Designing a minibinder for a carboxymuconolactone decarboxylase family protein

How can a small helical protein fit a surface that mixes oily and charged groups? This site, on a carboxymuconolactone decarboxylase family protein from Alphaproteobacteria, presents aromatic rings and methionines among arginines, lysines and carboxylates. A binder must cover nonpolar surface without stranding charges away from water or a partner. All structures and binding effects here are computed, not measured.

Target sequence: MRMDITRLAPDAYRHLLQFEQAIAGKLDKKLYHLIKLRASQINGCAFCIGMHSDEALRDGDTAERLLLLDAWHESSAFSEKERAALEWVEEVTLIADSHASKEAFDGLKRFFSEEEVAYLTLAAAAINTWNRIAISSRAQYDREQFRQRLGETKVAEPA

Starting binder sequence: MDEKDAPDSLRDILAEAEFFHDFFADNDDDDDEDSRDEAEEAFEEFRESLEEMIAEFEEAFSDDDDR

In silico complex, binder last:
């Protein structure tokens, strides 16, 4: 661990958590996991990849589909609605190169309301923020600890 | 948007936040008692706020008349 923002900047950290809280529940839960996982893959954030893949598996996604996510352009495992969201999240993540193209934005309108597009964009920004914090702080994923938080480990407590 | 899934999504945010927070609490060799106490207090404020929000969503289906 390199830098503990939870101790060094607790008030700003709390506001980041509240921002995430404001987004939670505004998007389909399965799609929310998927876009967070995809952004985390692009940024190379092992901490976030671990968390969001375990959440997706808990909620009924499959390891096969999640392994294909890195190559979603070439896979039929993702619906047209999912592909539109993935395209947008990739462009927002790689914004210095993409500038959030008109084509990707217009593609969203087939499947998402204006409100949903706003929340997709905020969710993409939020996950990119967490990716940057986790990577720069050298956060390390512990699967057993996270699965315990999700209630999947029954060492001394039933689920 | 489906607001009935909001409590589950809020529980996920809490699990993520607890996991992130506990990683730093367990691995920060440079903290001292006062700064750790402040960090834990700030996190507890968030937890309480989030748990109250969950409870309000879930209580919306409870009638008030358990007198």

The binder has 67 residues and meets the target with two helices and the loop between them. Each candidate carries one mutation in the binder and is compared with the parent, the best design so far.

What does E45D, in helix 2, do to binding? Prediction: the modelled interaction is about as strong as before. Glutamate and the shorter aspartate both only graze target Arg14, so the mutation keeps the charge and has little contact to disturb. The starting design remains the parent.

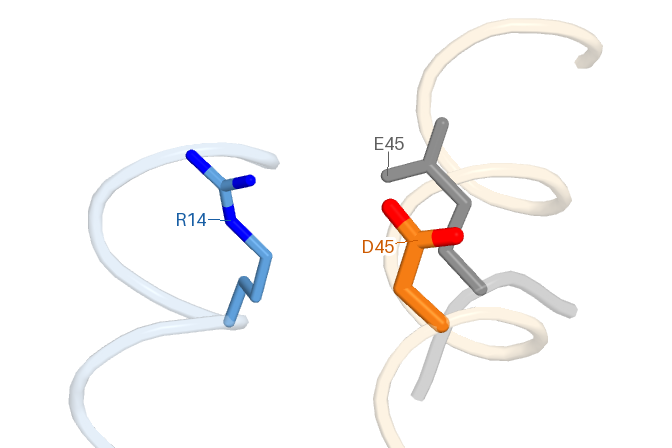
E45D beside target Arg14, with the old side chain in gray, the new one in orange and target residues in blue. Only one of the repeated predictions is pictured each time, with dashes for its possible hydrogen bonds; the description keeps to bonds found in a majority of the models.

How does F24K, in helix 1, fare? Prediction: computed binding goes down. The parent's Phe24 rests against target Met1, Met3, Asp4, Thr6 and Ser137. The lysine candidate cannot be placed reliably, so its contacts are unknown, but a flexible, charged chain is probably a poor substitute for a broad ring.

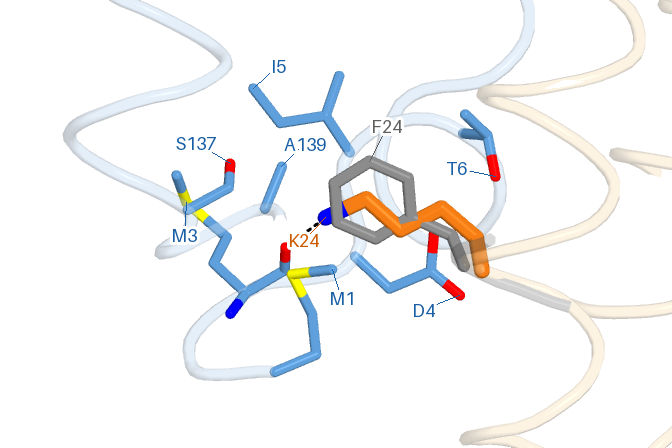
F24K with target Met1, Met3, Asp4, Thr6 and Ser137.

What about F24Y at the same position? Prediction: affinity holds steady. Tyrosine keeps the ring's contacts and adds a hydrogen bond to target Ser137. That bond may only repay the cost of taking the hydroxyl out of water. Together with the lysine result, this suggests that the ring is what matters, and Phe24 stays.

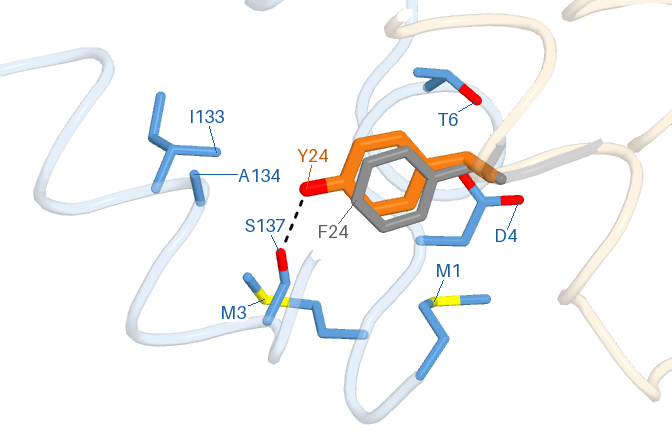
F24Y with target Met1, Met3, Asp4, Thr6 and Ser137.

What follows from F19Y, also in helix 1? Prediction: computed binding is essentially unchanged. Either ring lies against target Phe47, Met51, Tyr141, Asp142, Gln145 and Phe146. Tyrosine adds a hydrogen bond to the backbone of target Asp142, while binder Asp12 loses its salt bridge to target Lys29. The hydroxyl fits but brings no net benefit, and the mutation is set aside.

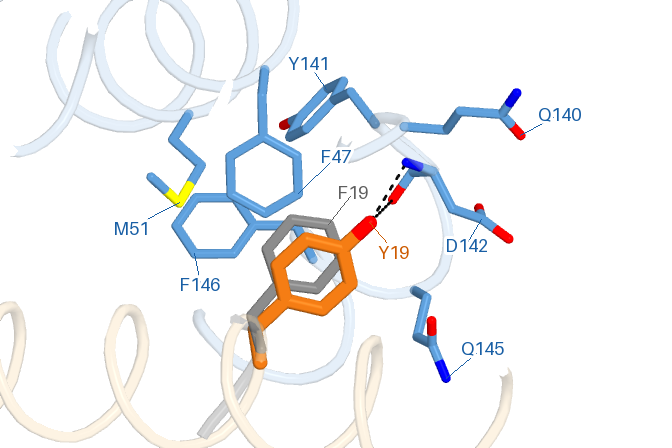
F19Y with target Phe47, Met51, Tyr141, Asp142, Gln145 and Phe146.

How does the design respond to I13G in helix 1? Prediction: affinity neither rises nor falls appreciably. Binder Ile13 leans on target Glu20, whereas glycine makes no lasting contact. Although glycine also tends to destabilize helices, the change is tolerated, suggesting that this contact contributes little. The parent keeps Ile13.

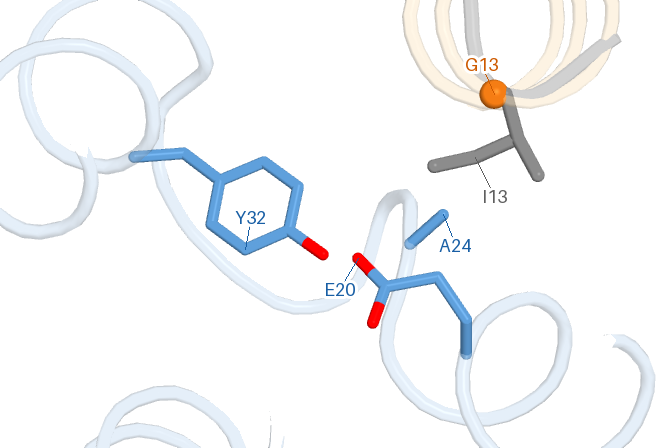
I13G with target Glu20, Ala24 and Tyr32.

What is the effect of F23Y in helix 1? Prediction: the modelled interaction stays level. Binder Phe23 touches target Met1, Ala139 and Gln140. Tyrosine trades Met1 for target Phe47 and forms a hydrogen bond to the backbone of Gln140. This looks like an even exchange, and the parent is unchanged.

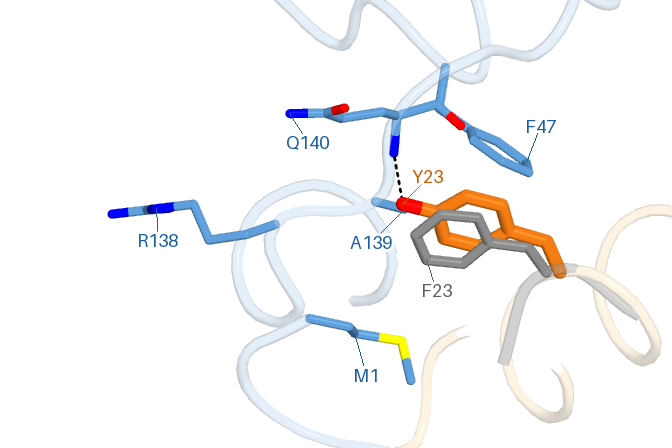
F23Y with target Met1, Phe47, Ala139 and Gln140.

And N27D, at the end of helix 1? Prediction: the modelled interaction gets weaker. Binder Asn27 only brushes target Met1, and the aspartate candidate yields no dependable arrangement. So faint a contact does not explain the loss. One possibility is that another negative charge is unwelcome beside the binder's acidic loop, which already lies near target Asp4.

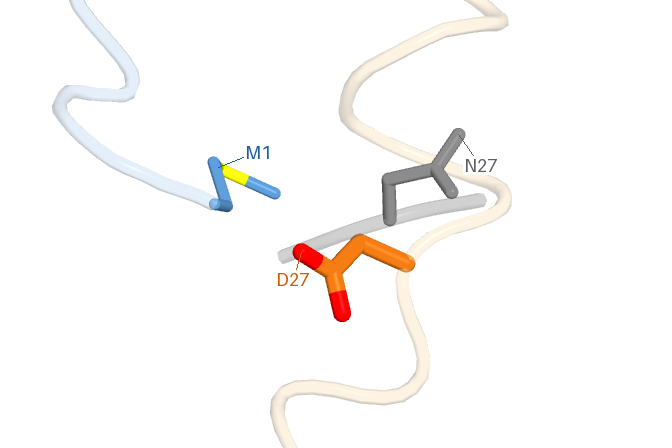
N27D beside target Met1.

What happens with A15L in helix 1? Prediction: affinity rises. Binder Ala15 reaches only target Arg149, while leucine also contacts target Phe146 and Leu150. Binder Phe19 gains contact with target Arg149, and binder Phe20 with target Ala134. The added nonpolar packing appears to outweigh the loss of binder Glu18's salt bridge to Arg149. This candidate becomes the parent, and Leu15 is carried forward.

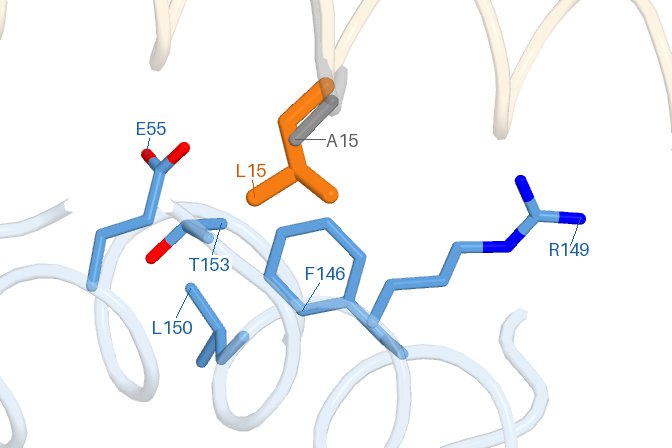
A15L with target Phe146, Arg149 and Leu150.

How does M53R, in helix 2, compare with this parent? Prediction: computed binding is much the same. Methionine lies against target Gln21, and arginine instead forms a hydrogen bond to that residue's backbone. Either kind of contact seems to serve, so Met53 is retained.

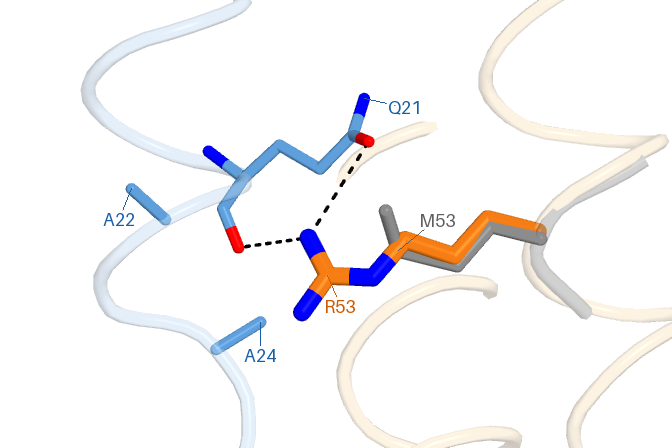
M53R with target Gln21, Ala22 and Ala24.

What does F23Y do with Leu15 present? Prediction: affinity shows no real change. Tyrosine again exchanges target Met1 for Phe47 and bonds to the backbone of target Gln140. Binder Asp30 gains a salt bridge to target Arg7, but binder Phe20, Phe24 and Asp28 each lose some packing. The gains and losses apparently balance, and Phe23 stays.

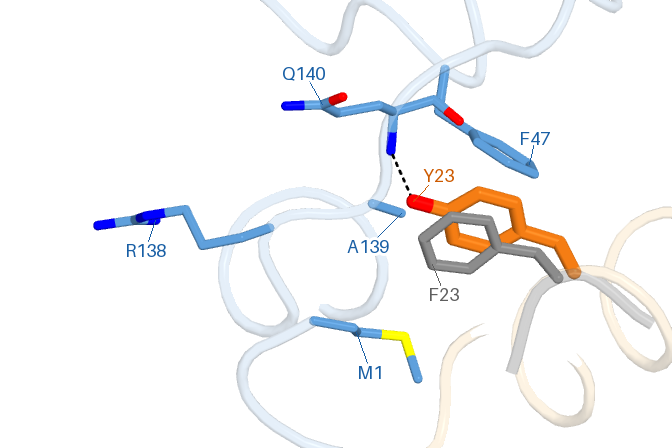
F23Y in the Leu15 parent, with target Met1, Phe47, Ala139 and Gln140.

Where does F19D lead? Prediction: computed binding goes down sharply. In this parent, Phe19 nestles among target Phe47, Tyr141, Gln145, Phe146 and Arg149. With aspartate, the model finds no convincing complex. Since tyrosine is tolerated here, the likely problem is losing the ring and putting a small, strongly hydrated charge among aromatic neighbours.

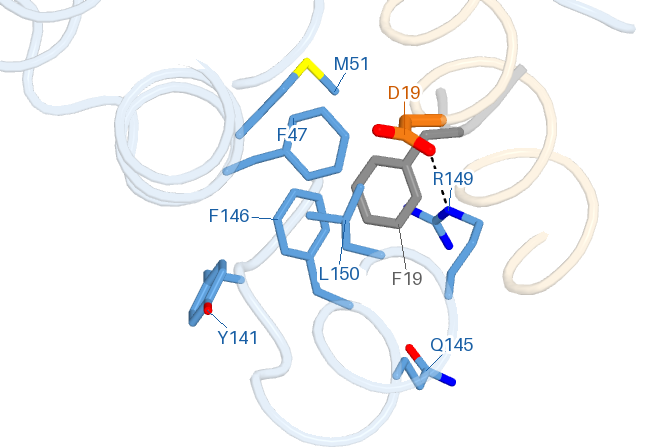
F19D with target Phe47, Tyr141, Gln145, Phe146 and Arg149.

What comes of R36F in helix 2? Prediction: the modelled interaction gets much weaker. Binder Arg36 forms a salt bridge with target Asp4, despite lying near the positive target Arg7. Phenylalanine cannot make that bridge, and the candidate's position on the target becomes uncertain. The charge pair may help hold this part of the binder in place.

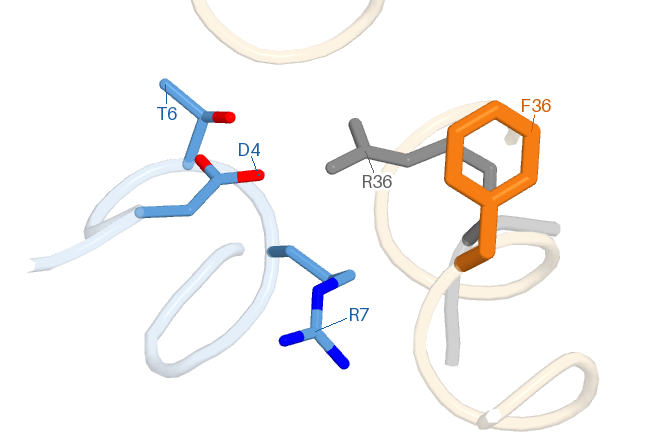
R36F with target Asp4, Thr6 and Arg7.

How does F23L fare? Prediction: the mutation is expected to diminish binding. Leucine touches target Met1 and Phe47 but misses Ala139 and Gln140, which both phenylalanine and tyrosine reach. Binder Asp28 also loses its salt bridge to target Arg7. Being nonpolar seems insufficient here, and the reach and flat face of a ring probably matter.

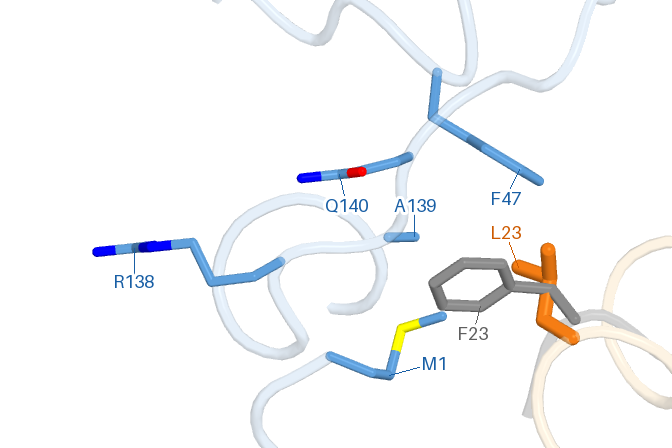
F23L with target Met1, Phe47, Ala139 and Gln140.

What does S49N do in helix 2? Prediction: affinity stays about where it is. Serine skims target Gln21, and asparagine skims target Gln18 as well. Elsewhere, binder Asp30 gains a salt bridge to target Arg7 while binder Asp12 loses one to target Lys29. Position 49 seems peripheral, and the parent keeps serine.

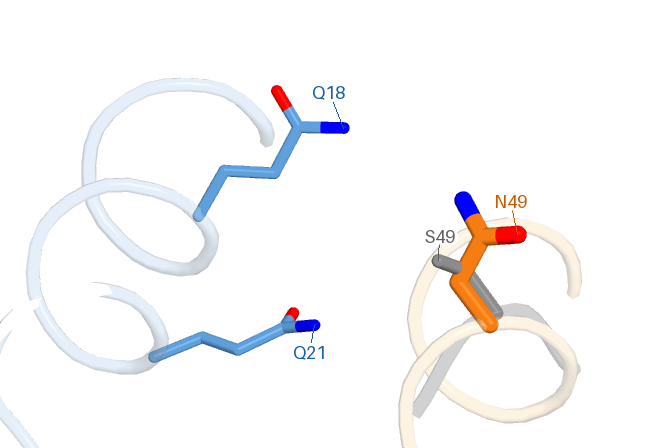
S49N with target Gln18 and Gln21.

What about D31F, in the connecting loop? Prediction: computed binding hardly moves. Aspartate and phenylalanine both lie against target Arg7. An arginine can associate with either a carboxylate or an aromatic face, which may explain why such different side chains perform alike. The mutation is not adopted.

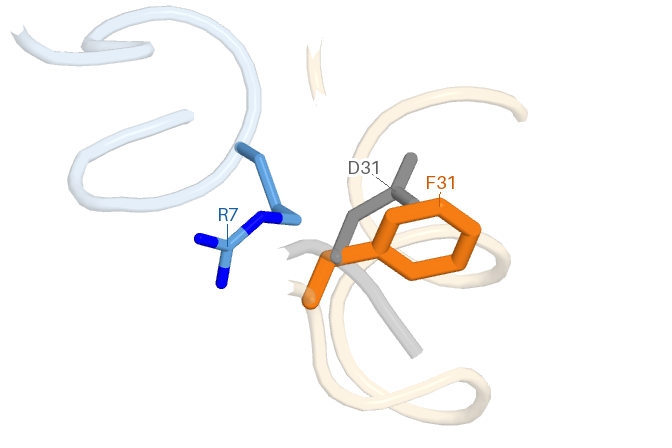
D31F beside target Arg7.

How does the design respond to R36E? Prediction: affinity falls steeply. The bridge from binder Arg36 to target Asp4 is no longer possible, and no trustworthy placement emerges. Glutamate might repel Asp4, but uncharged phenylalanine also does badly here. Loss of the arginine itself is the simplest explanation for both results.

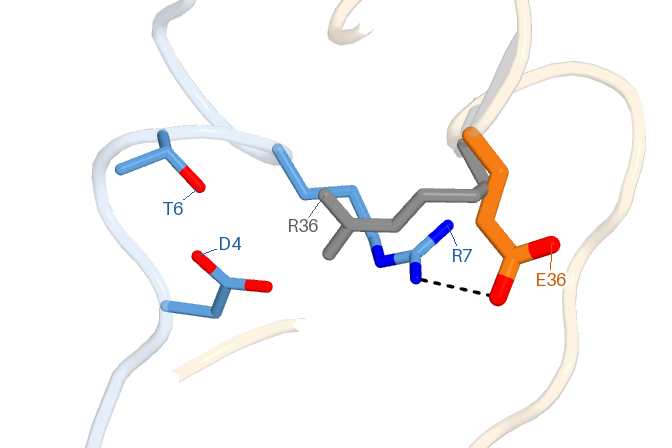
R36E with target Asp4, Thr6 and Arg7.

What is the effect of A17M in helix 1? Prediction: the mutation is expected to boost binding greatly. Binder Ala17 scarcely reaches target Tyr13 and Leu17, while methionine extends to target Glu20 and Trp130. Its flexible, nonpolar chain plausibly fills space that alanine leaves empty beside the tryptophan ring.

Other contacts shift too. Binder Ser9 moves from target Ala24 to Lys29, binder Asp12 meets target His33, and binder Ile13 meets target Tyr32, while binder Phe20 and Phe24 each give up some contact. Part of the benefit may therefore come from a reseating of the helix. This candidate becomes the parent, carrying both Leu15 and Met17.

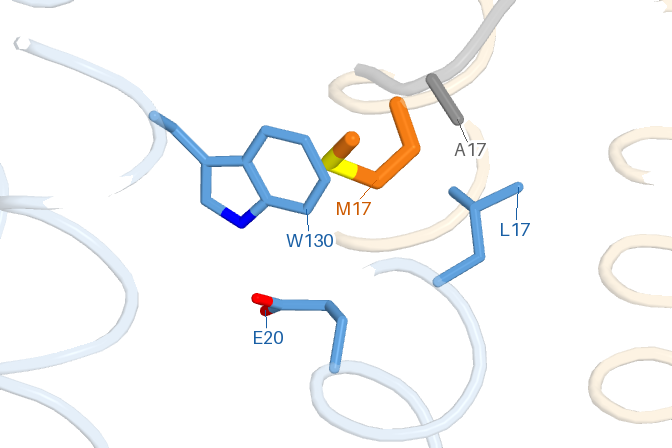
A17M with target Leu17, Glu20 and Trp130.

What follows from L15I? Prediction: the modelled interaction keeps roughly its strength. Isoleucine preserves contact with target Phe146 and Leu150 and exchanges target Arg149 for Thr153. Both isomers cover the nonpolar patch that alanine misses, suggesting that bulk matters more than branching. Leu15 stays.

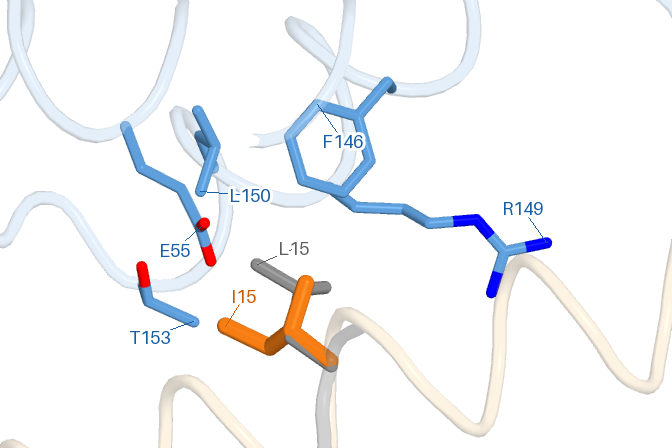
L15I with target Phe146, Arg149, Leu150 and Thr153.

The best design overall is the starting binder with A15L and A17M. Its predicted binding is much stronger than at the start, and its interface is modelled with confidence, though whether it really binds is unknown.

Final binder sequence: MDEKDAPDSLRDILLEMEFFHDFFADNDDDDDEDSRDEAEEAFEEFRESLEEMIAEFEEAFSDDDDR

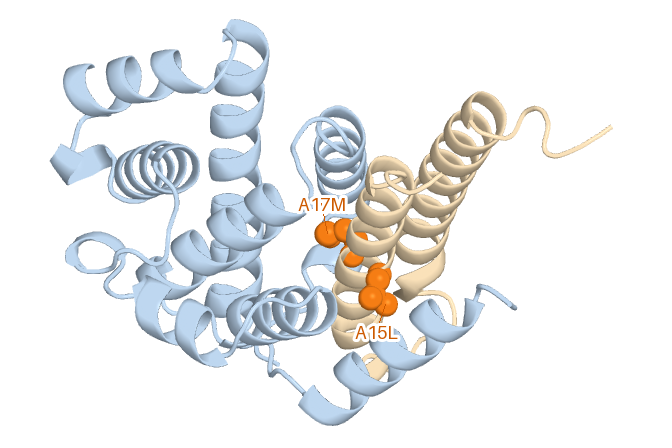
The final complex, with the target in pale blue, the binder in pale orange and the side chains that differ from the start as orange spheres.

What does this target want from a binder? The predictions favor a broad nonpolar face on helix 1. Position 17 benefits most, from a methionine reaching target Trp130 and Glu20. Position 15 suits leucine or isoleucine against target Phe146 and Leu150. At both, a larger side chain does better than an alanine that already faces the target.

The predictions also favor aromatic rings at binder positions 19, 23 and 24. These meet, respectively, the target's Phe47, Tyr141 and Phe146 cluster, its Ala139 and Gln140 loop, and the surface around its Met1, Thr6 and Ser137. Tyrosine is tolerated at each, but its extra hydrogen bond brings no computed advantage. Binder Phe20 also sits against target Phe47, Trp130 and Ile133, although no mutation tests its importance.

Among the polar residues, the predictions favor keeping binder Arg36 opposite target Asp4, and a neutral asparagine at position 27. Binder positions 13, 31, 45, 49 and 53 tolerate the substitutions tried. The changes to avoid, by these predictions, are aspartate at 19 or 27, lysine at 24, leucine at 23, and replacing Arg36 with an aromatic or acidic side chain.